User: What does this starting nanobody look like on its target, the Acb2/Tad1 hairpin domain-containing protein from Candidatus Saccharibacteria?

Target: MKIKFQTGGTATTERNGVFIEDLLIVAYAKLAGYNRELPCRENSVALTKIEEAIMWLANRKAEREARGVYGTEKR

Starting binder: QVQLQESGGGLVQPGGSLRLSCAASGDVSSILYMGWYRQSPGKQRELVATIFYTGNTHHVYSVKGRFTISRENAKNAWYLQMNSLKPEDTGVYYCHALSLSARQSWGQGTQVTVSS

Expert: All structures and outcomes here are model predictions, which experiments might contradict. Numbering is sequential along each chain, not by an antibody scheme.

The binder lies against a helical surface. Its CDR1 reaches the target's Tyr28, Ala29, Ala32 and Arg36, its CDR2 covers Tyr28, Ala32, Glu51, Met55 and Asn59, and its CDR3 touches Ile25 and Val26.

User: In the first trial, is binding better after the binder replacement Thr54→Tyr, or not?

Expert: Not better; it is predicted to be about the same. This CDR2 position trades a hydrogen bond to the target's Glu51 for one to Ala32's backbone, plus packing on Ala32 and Arg36. The pose shifts, and gains and losses seem to cancel.

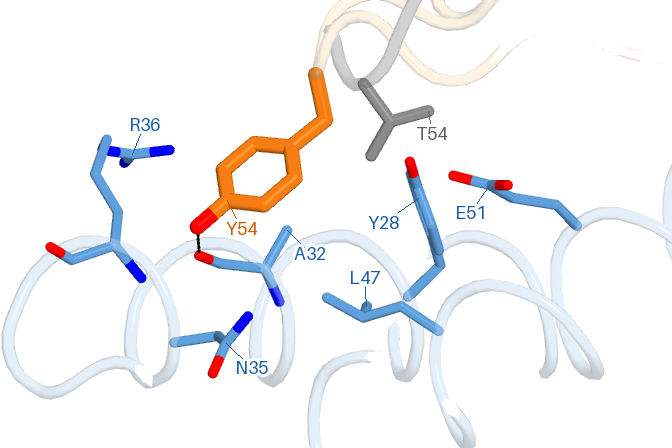
Thr54→Tyr near the target's Ala32, Arg36 and Glu51, with the old side chain gray, the new orange and target residues blue. Here and below, any dashes link polar atoms that lie close in one sampled model; the text follows the consensus of the predictions, so the two can differ.

User: How would you tag Phe52→Thr in CDR2: better, worse or tie?

Expert: Worse, by prediction. Phenylalanine rests on the target's Tyr28, Glu51 and Met55. Threonine yields no reliable pose, perhaps because it loses that packing without compensation.

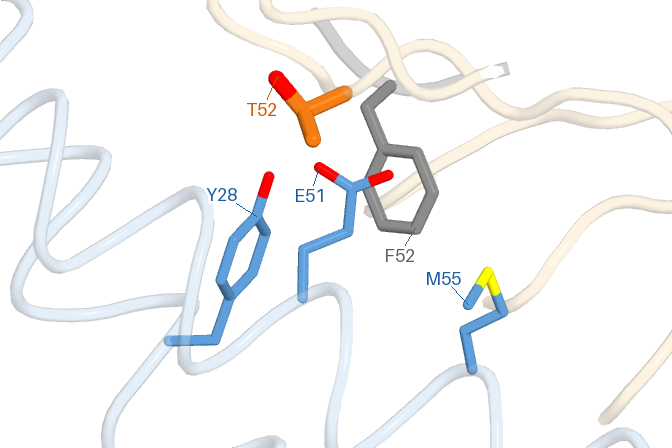
Phe52→Thr beside the target's Tyr28, Glu51 and Met55.

User: Does Ser29→Thr in CDR1 compromise recognition?

Expert: No, predicted recognition is essentially unaffected. The hydrogen bond to the target's Arg36 involves backbone and survives the added methyl group.

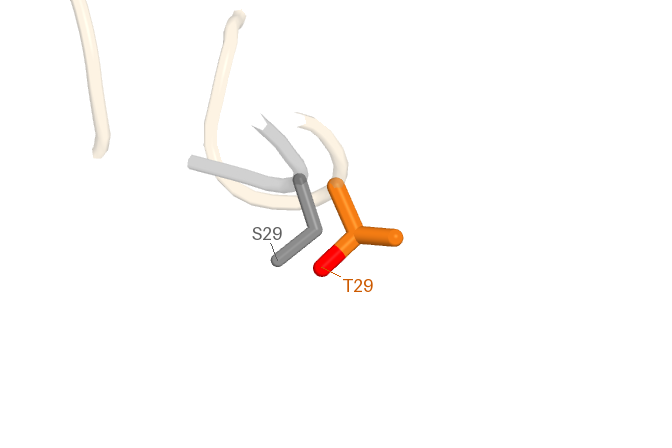
Ser29→Thr, with no target residue near enough to draw.

User: Is binding better after Phe52→His?

Expert: No, it is predicted to be worse. Histidine's smaller, polar ring apparently cannot stand in for phenylalanine against the target's Tyr28 and Met55, and the binder's placement becomes uncertain.

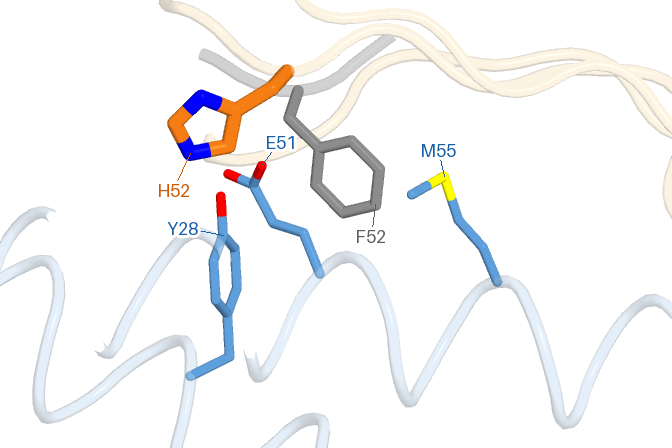
Phe52→His, overlaid on the earlier pose, by the target's Tyr28, Glu51 and Met55.

User: Better, worse or tie for Ala102→Asp in CDR3?

Expert: Worse, as computed, with no dependable pose. Alanine sits against the target's Val26, a nonpolar neighbor that probably suits a charge poorly.

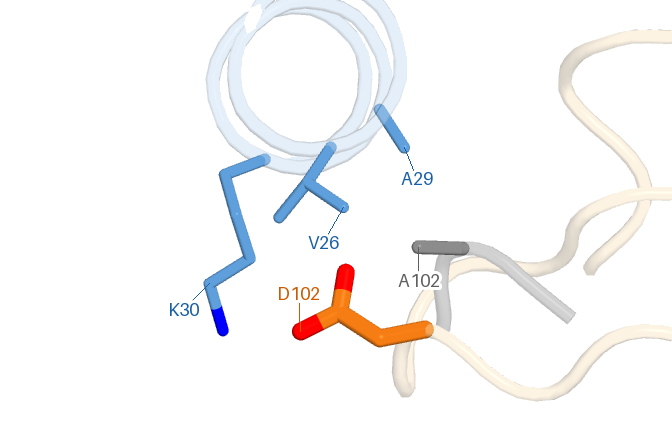
Ala102→Asp near the target's Val26, Ala29 and Lys30.

User: Does Phe52→Leu compromise recognition?

Expert: Yes, in the prediction, and no convincing pose emerges. Hydrophobicity alone seems insufficient to replace the flat ring against the target's Tyr28 and Met55.

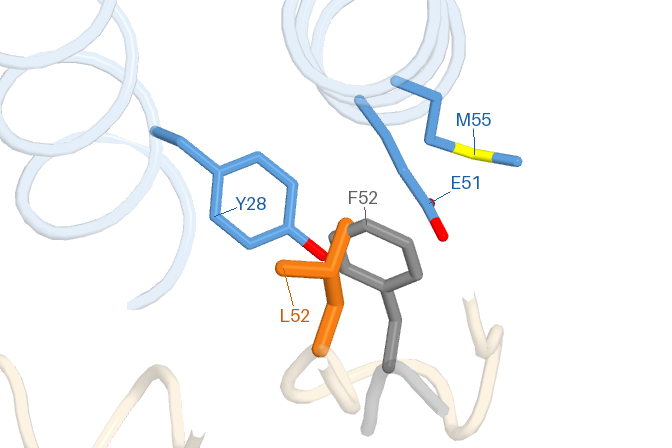
Phe52→Leu beside the target's Tyr28, Glu51 and Met55.

User: Is binding better after Phe52→Asn, or not?

Expert: Better, the prediction says, making this the running best. Asparagine gives up packing on the target's Met55 but hydrogen-bonds to Tyr28 and Glu51. Its amide may have a geometry that threonine and histidine lack. The pose also shifts: the binder's Ile31 and Leu32 reach Arg36 and its Gln44 reaches Glu65, while its Thr54 releases Glu51.

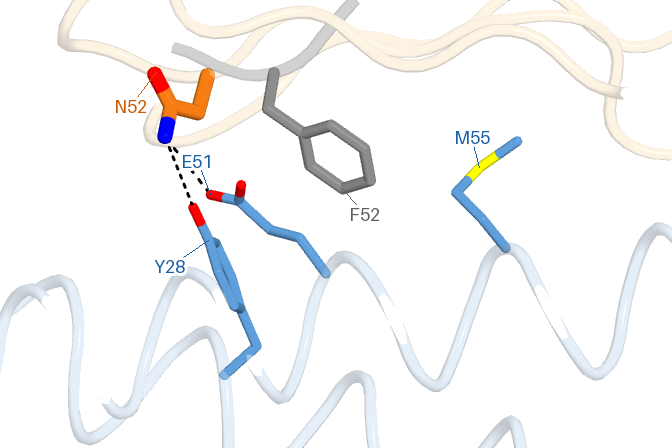
Phe52→Asn among the target's Tyr28, Glu51 and Met55.

User: With Asn52 carried forward, which tag fits Leu98→Gly in CDR3?

Expert: Worse, by a large predicted margin, with no reliable pose. Leucine covers the target's Ile25 and Ala29. Glycine removes that nonpolar contact and may loosen the loop.

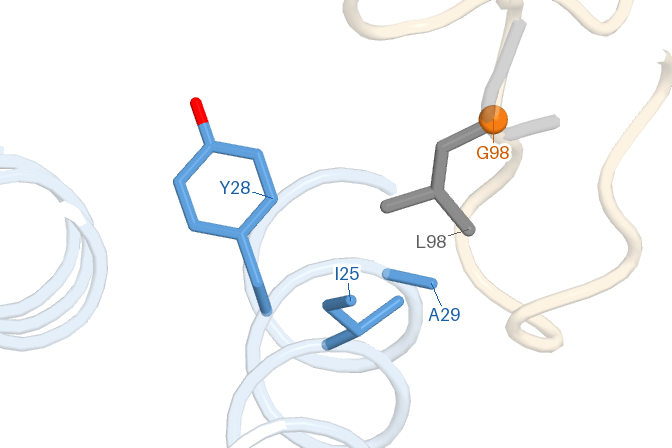
Leu98→Gly, overlaid on the earlier pose, by the target's Ile25 and Ala29.

User: Does His58→Trp in CDR2 compromise recognition?

Expert: Yes, severely, as modelled. Histidine now hydrogen-bonds to the target's Glu51 and touches Met55. Tryptophan leaves the pose uncertain, possibly because its bulk prevents that polar pairing.

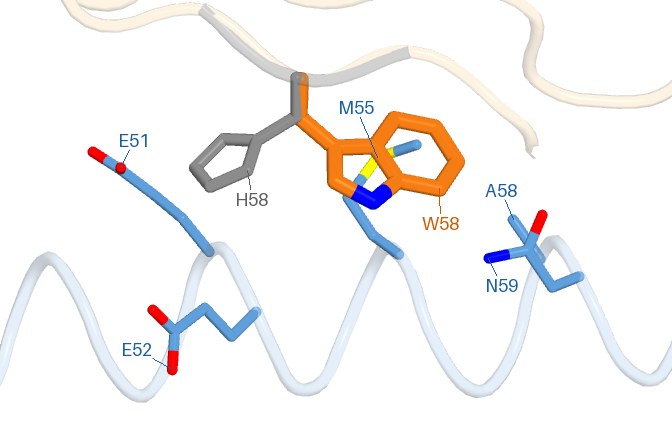
His58→Trp, overlaid on the earlier pose, near the target's Glu51 and Met55.

User: Is binding better after Thr50→Trp in CDR2?

Expert: No, it is expected to be far worse. Threonine only grazes the target's Met55, but there may be no room for a double ring, and no trustworthy pose results.

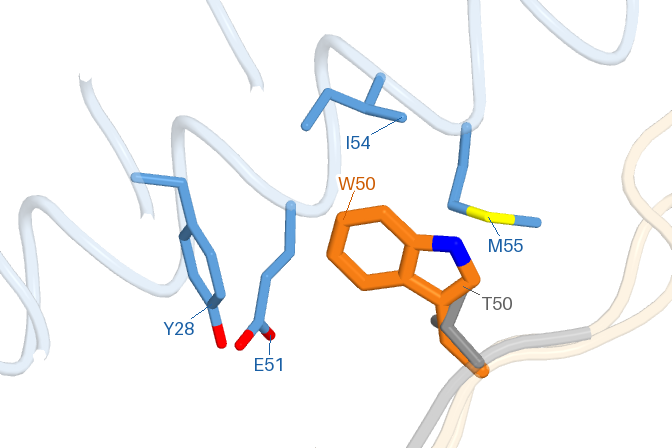
Thr50→Trp near the target's Tyr28, Ile54 and Met55.

User: What tag goes on Leu100→His in CDR3?

Expert: Worse, by prediction. Leucine brushes the target's Gly33 and Arg36, histidine only Arg36. The binder's Asn56 also loses its hydrogen bond to Glu51, though these small changes hardly explain the decline.

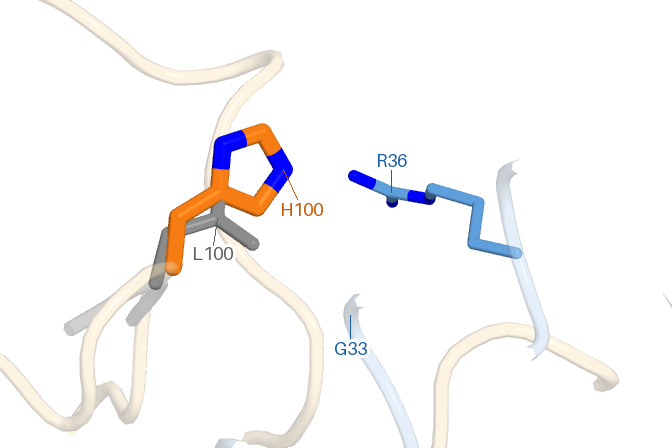
Leu100→His beside the target's Gly33 and Arg36.

User: Does His58→Arg compromise recognition?

Expert: No, computed recognition holds about level. Arginine keeps the packing and turns the hydrogen bond with the target's Glu51 into a salt bridge. Hydrogen bonds lost at the binder's Ile31 and Asn56 may offset this, and His58 stays.

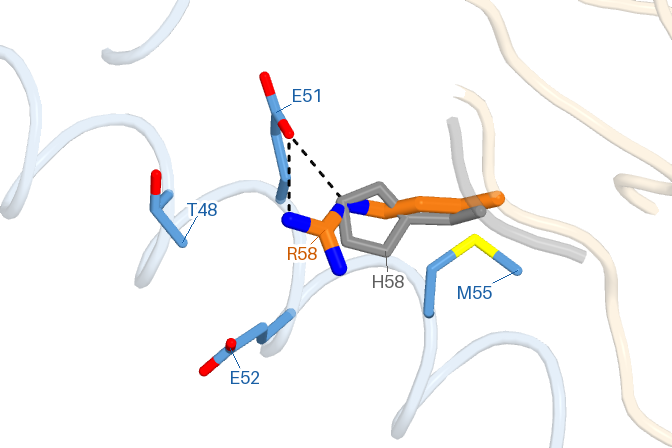
His58→Arg near the target's Glu51 and Met55.

User: Is binding better after His58→Ile, or not?

Expert: Not better; predicted binding is far worse, without a credible pose. Isoleucine cannot hydrogen-bond to the target's Glu51, suggesting this position needs a donor that fits.

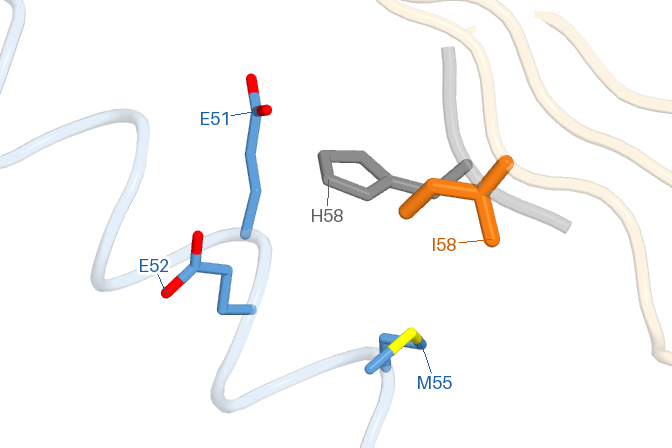
His58→Ile near the target's Glu51 and Met55.

User: Better, worse or tie for Tyr53→Glu in CDR2?

Expert: Better, as predicted, and it joins Asn52 in the running best. Tyrosine hydrogen-bonds to the target's Asn35 and leans on Arg36. Glutamate instead forms a salt bridge with Arg36, and pairing the charges is probably worth more.

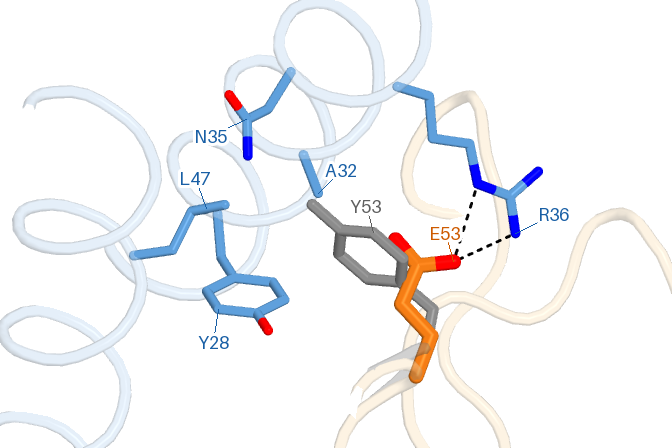
Tyr53→Glu beside the target's Asn35 and Arg36.

User: Does Ser30→Glu in CDR1 compromise recognition?

Expert: No, the prediction hardly moves. Both side chains merely skim the target's Arg36, so the added charge finds no salt bridge.

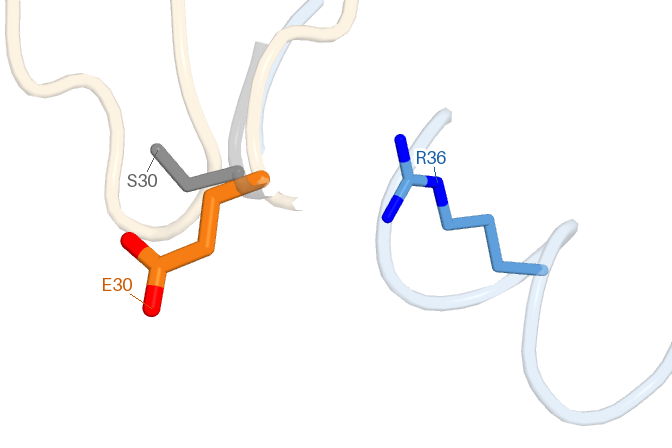
Ser30→Glu near the target's Arg36.

User: Is binding better after Tyr33→Met in CDR1?

Expert: Better, yes, as modelled, so Met33 enters the running best. Both residues lie against the target's Tyr28. Flexible methionine may fit more comfortably, but the contacts do not show why.

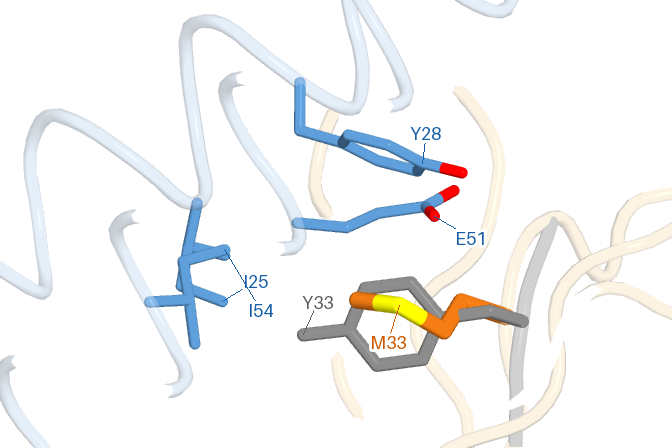
Tyr33→Met by the target's Ile25, Tyr28 and Ile54.

User: How would you tag the reversion Asn52→Phe?

Expert: Worse, by prediction. The ring packs on the target's Tyr28, Glu51, Ile54 and Met55, but asparagine's hydrogen bond to Glu51 goes. Although neighboring CDR2 residues gain contacts, the binder's framework residues Lys43, Gln44 and Arg45 lose theirs with Glu65 and Lys61. Asparagine may therefore help by seating the whole binder.

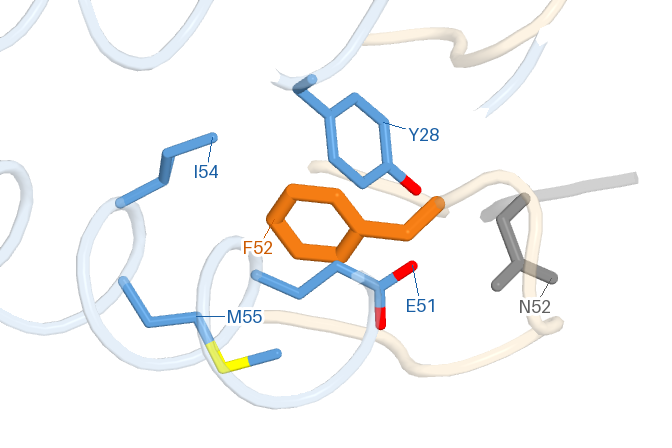
Asn52→Phe among the target's Tyr28, Glu51, Ile54 and Met55.

User: Does Leu100→Phe compromise recognition?

Expert: Yes, predicted recognition suffers. Phenylalanine presses on the target's Gly33 and Arg36, which leucine only brushes. The added contact does not explain the loss, though histidine's result also suggests that rings suit this spot poorly.

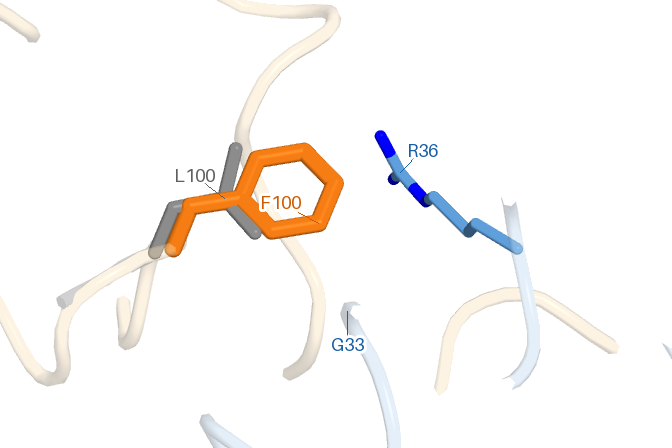
Leu100→Phe beside the target's Gly33 and Arg36.

User: Is binding better after Leu32→Val in CDR1, or not?

Expert: Not better; predicted binding is about unchanged. Valine keeps the target's Ala32 and exchanges Ala29 and Arg36 for Tyr28, while the binder's Leu100 settles onto Arg36. The trade appears even, and Leu32 stays.

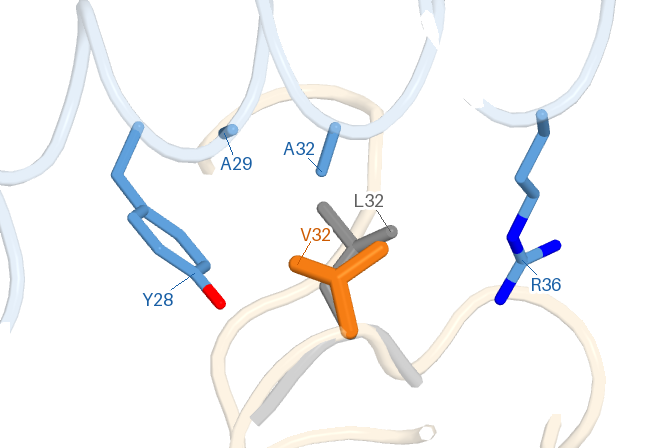
Leu32→Val among the target's Tyr28, Ala29, Ala32 and Arg36.

User: Which design is best overall?

Expert: The one carrying Phe52→Asn, Tyr53→Glu and Tyr33→Met. It is predicted to bind far better than the start, with moderate confidence in its interface.

Final binder: QVQLQESGGGLVQPGGSLRLSCAASGDVSSILMMGWYRQSPGKQRELVATINETGNTHHVYSVKGRFTISRENAKNAWYLQMNSLKPEDTGVYYCHALSLSARQSWGQGTQVTVSS

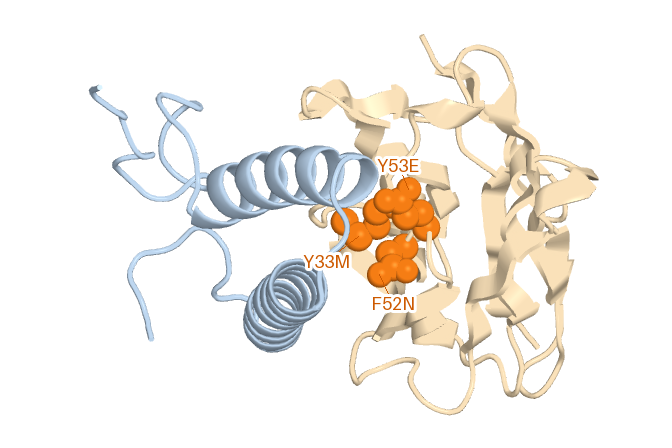
The whole final complex, target pale blue and binder pale orange, with changed side chains as orange spheres.

User: What does this target want from a binder?

Expert: The predictions favor polar partners for two charged target residues: Asn52 and a fitting donor at 58, histidine or arginine, for Glu51, and Glu53 for Arg36.

They favor nonpolar side chains along the target's helix from Ile25 to Ala32: the binder's Met33 on Tyr28, leucine or valine at 32, Leu98 on Ile25 and Ala29, and Ala102 on Val26. The binder's framework extends the interface, with residues 43 to 45 by the target's Lys61 and Glu65, and Leu47, Val60 and Tyr61 along the stretch from Met55 to Asn59.

Binder positions 29, 30 and 54 tolerate the replacements tried. The predictions disfavor tryptophan at 50 or 58, isoleucine at 58, glycine at 98, rings at 100, aspartate at 102, and threonine, histidine or leucine at 52.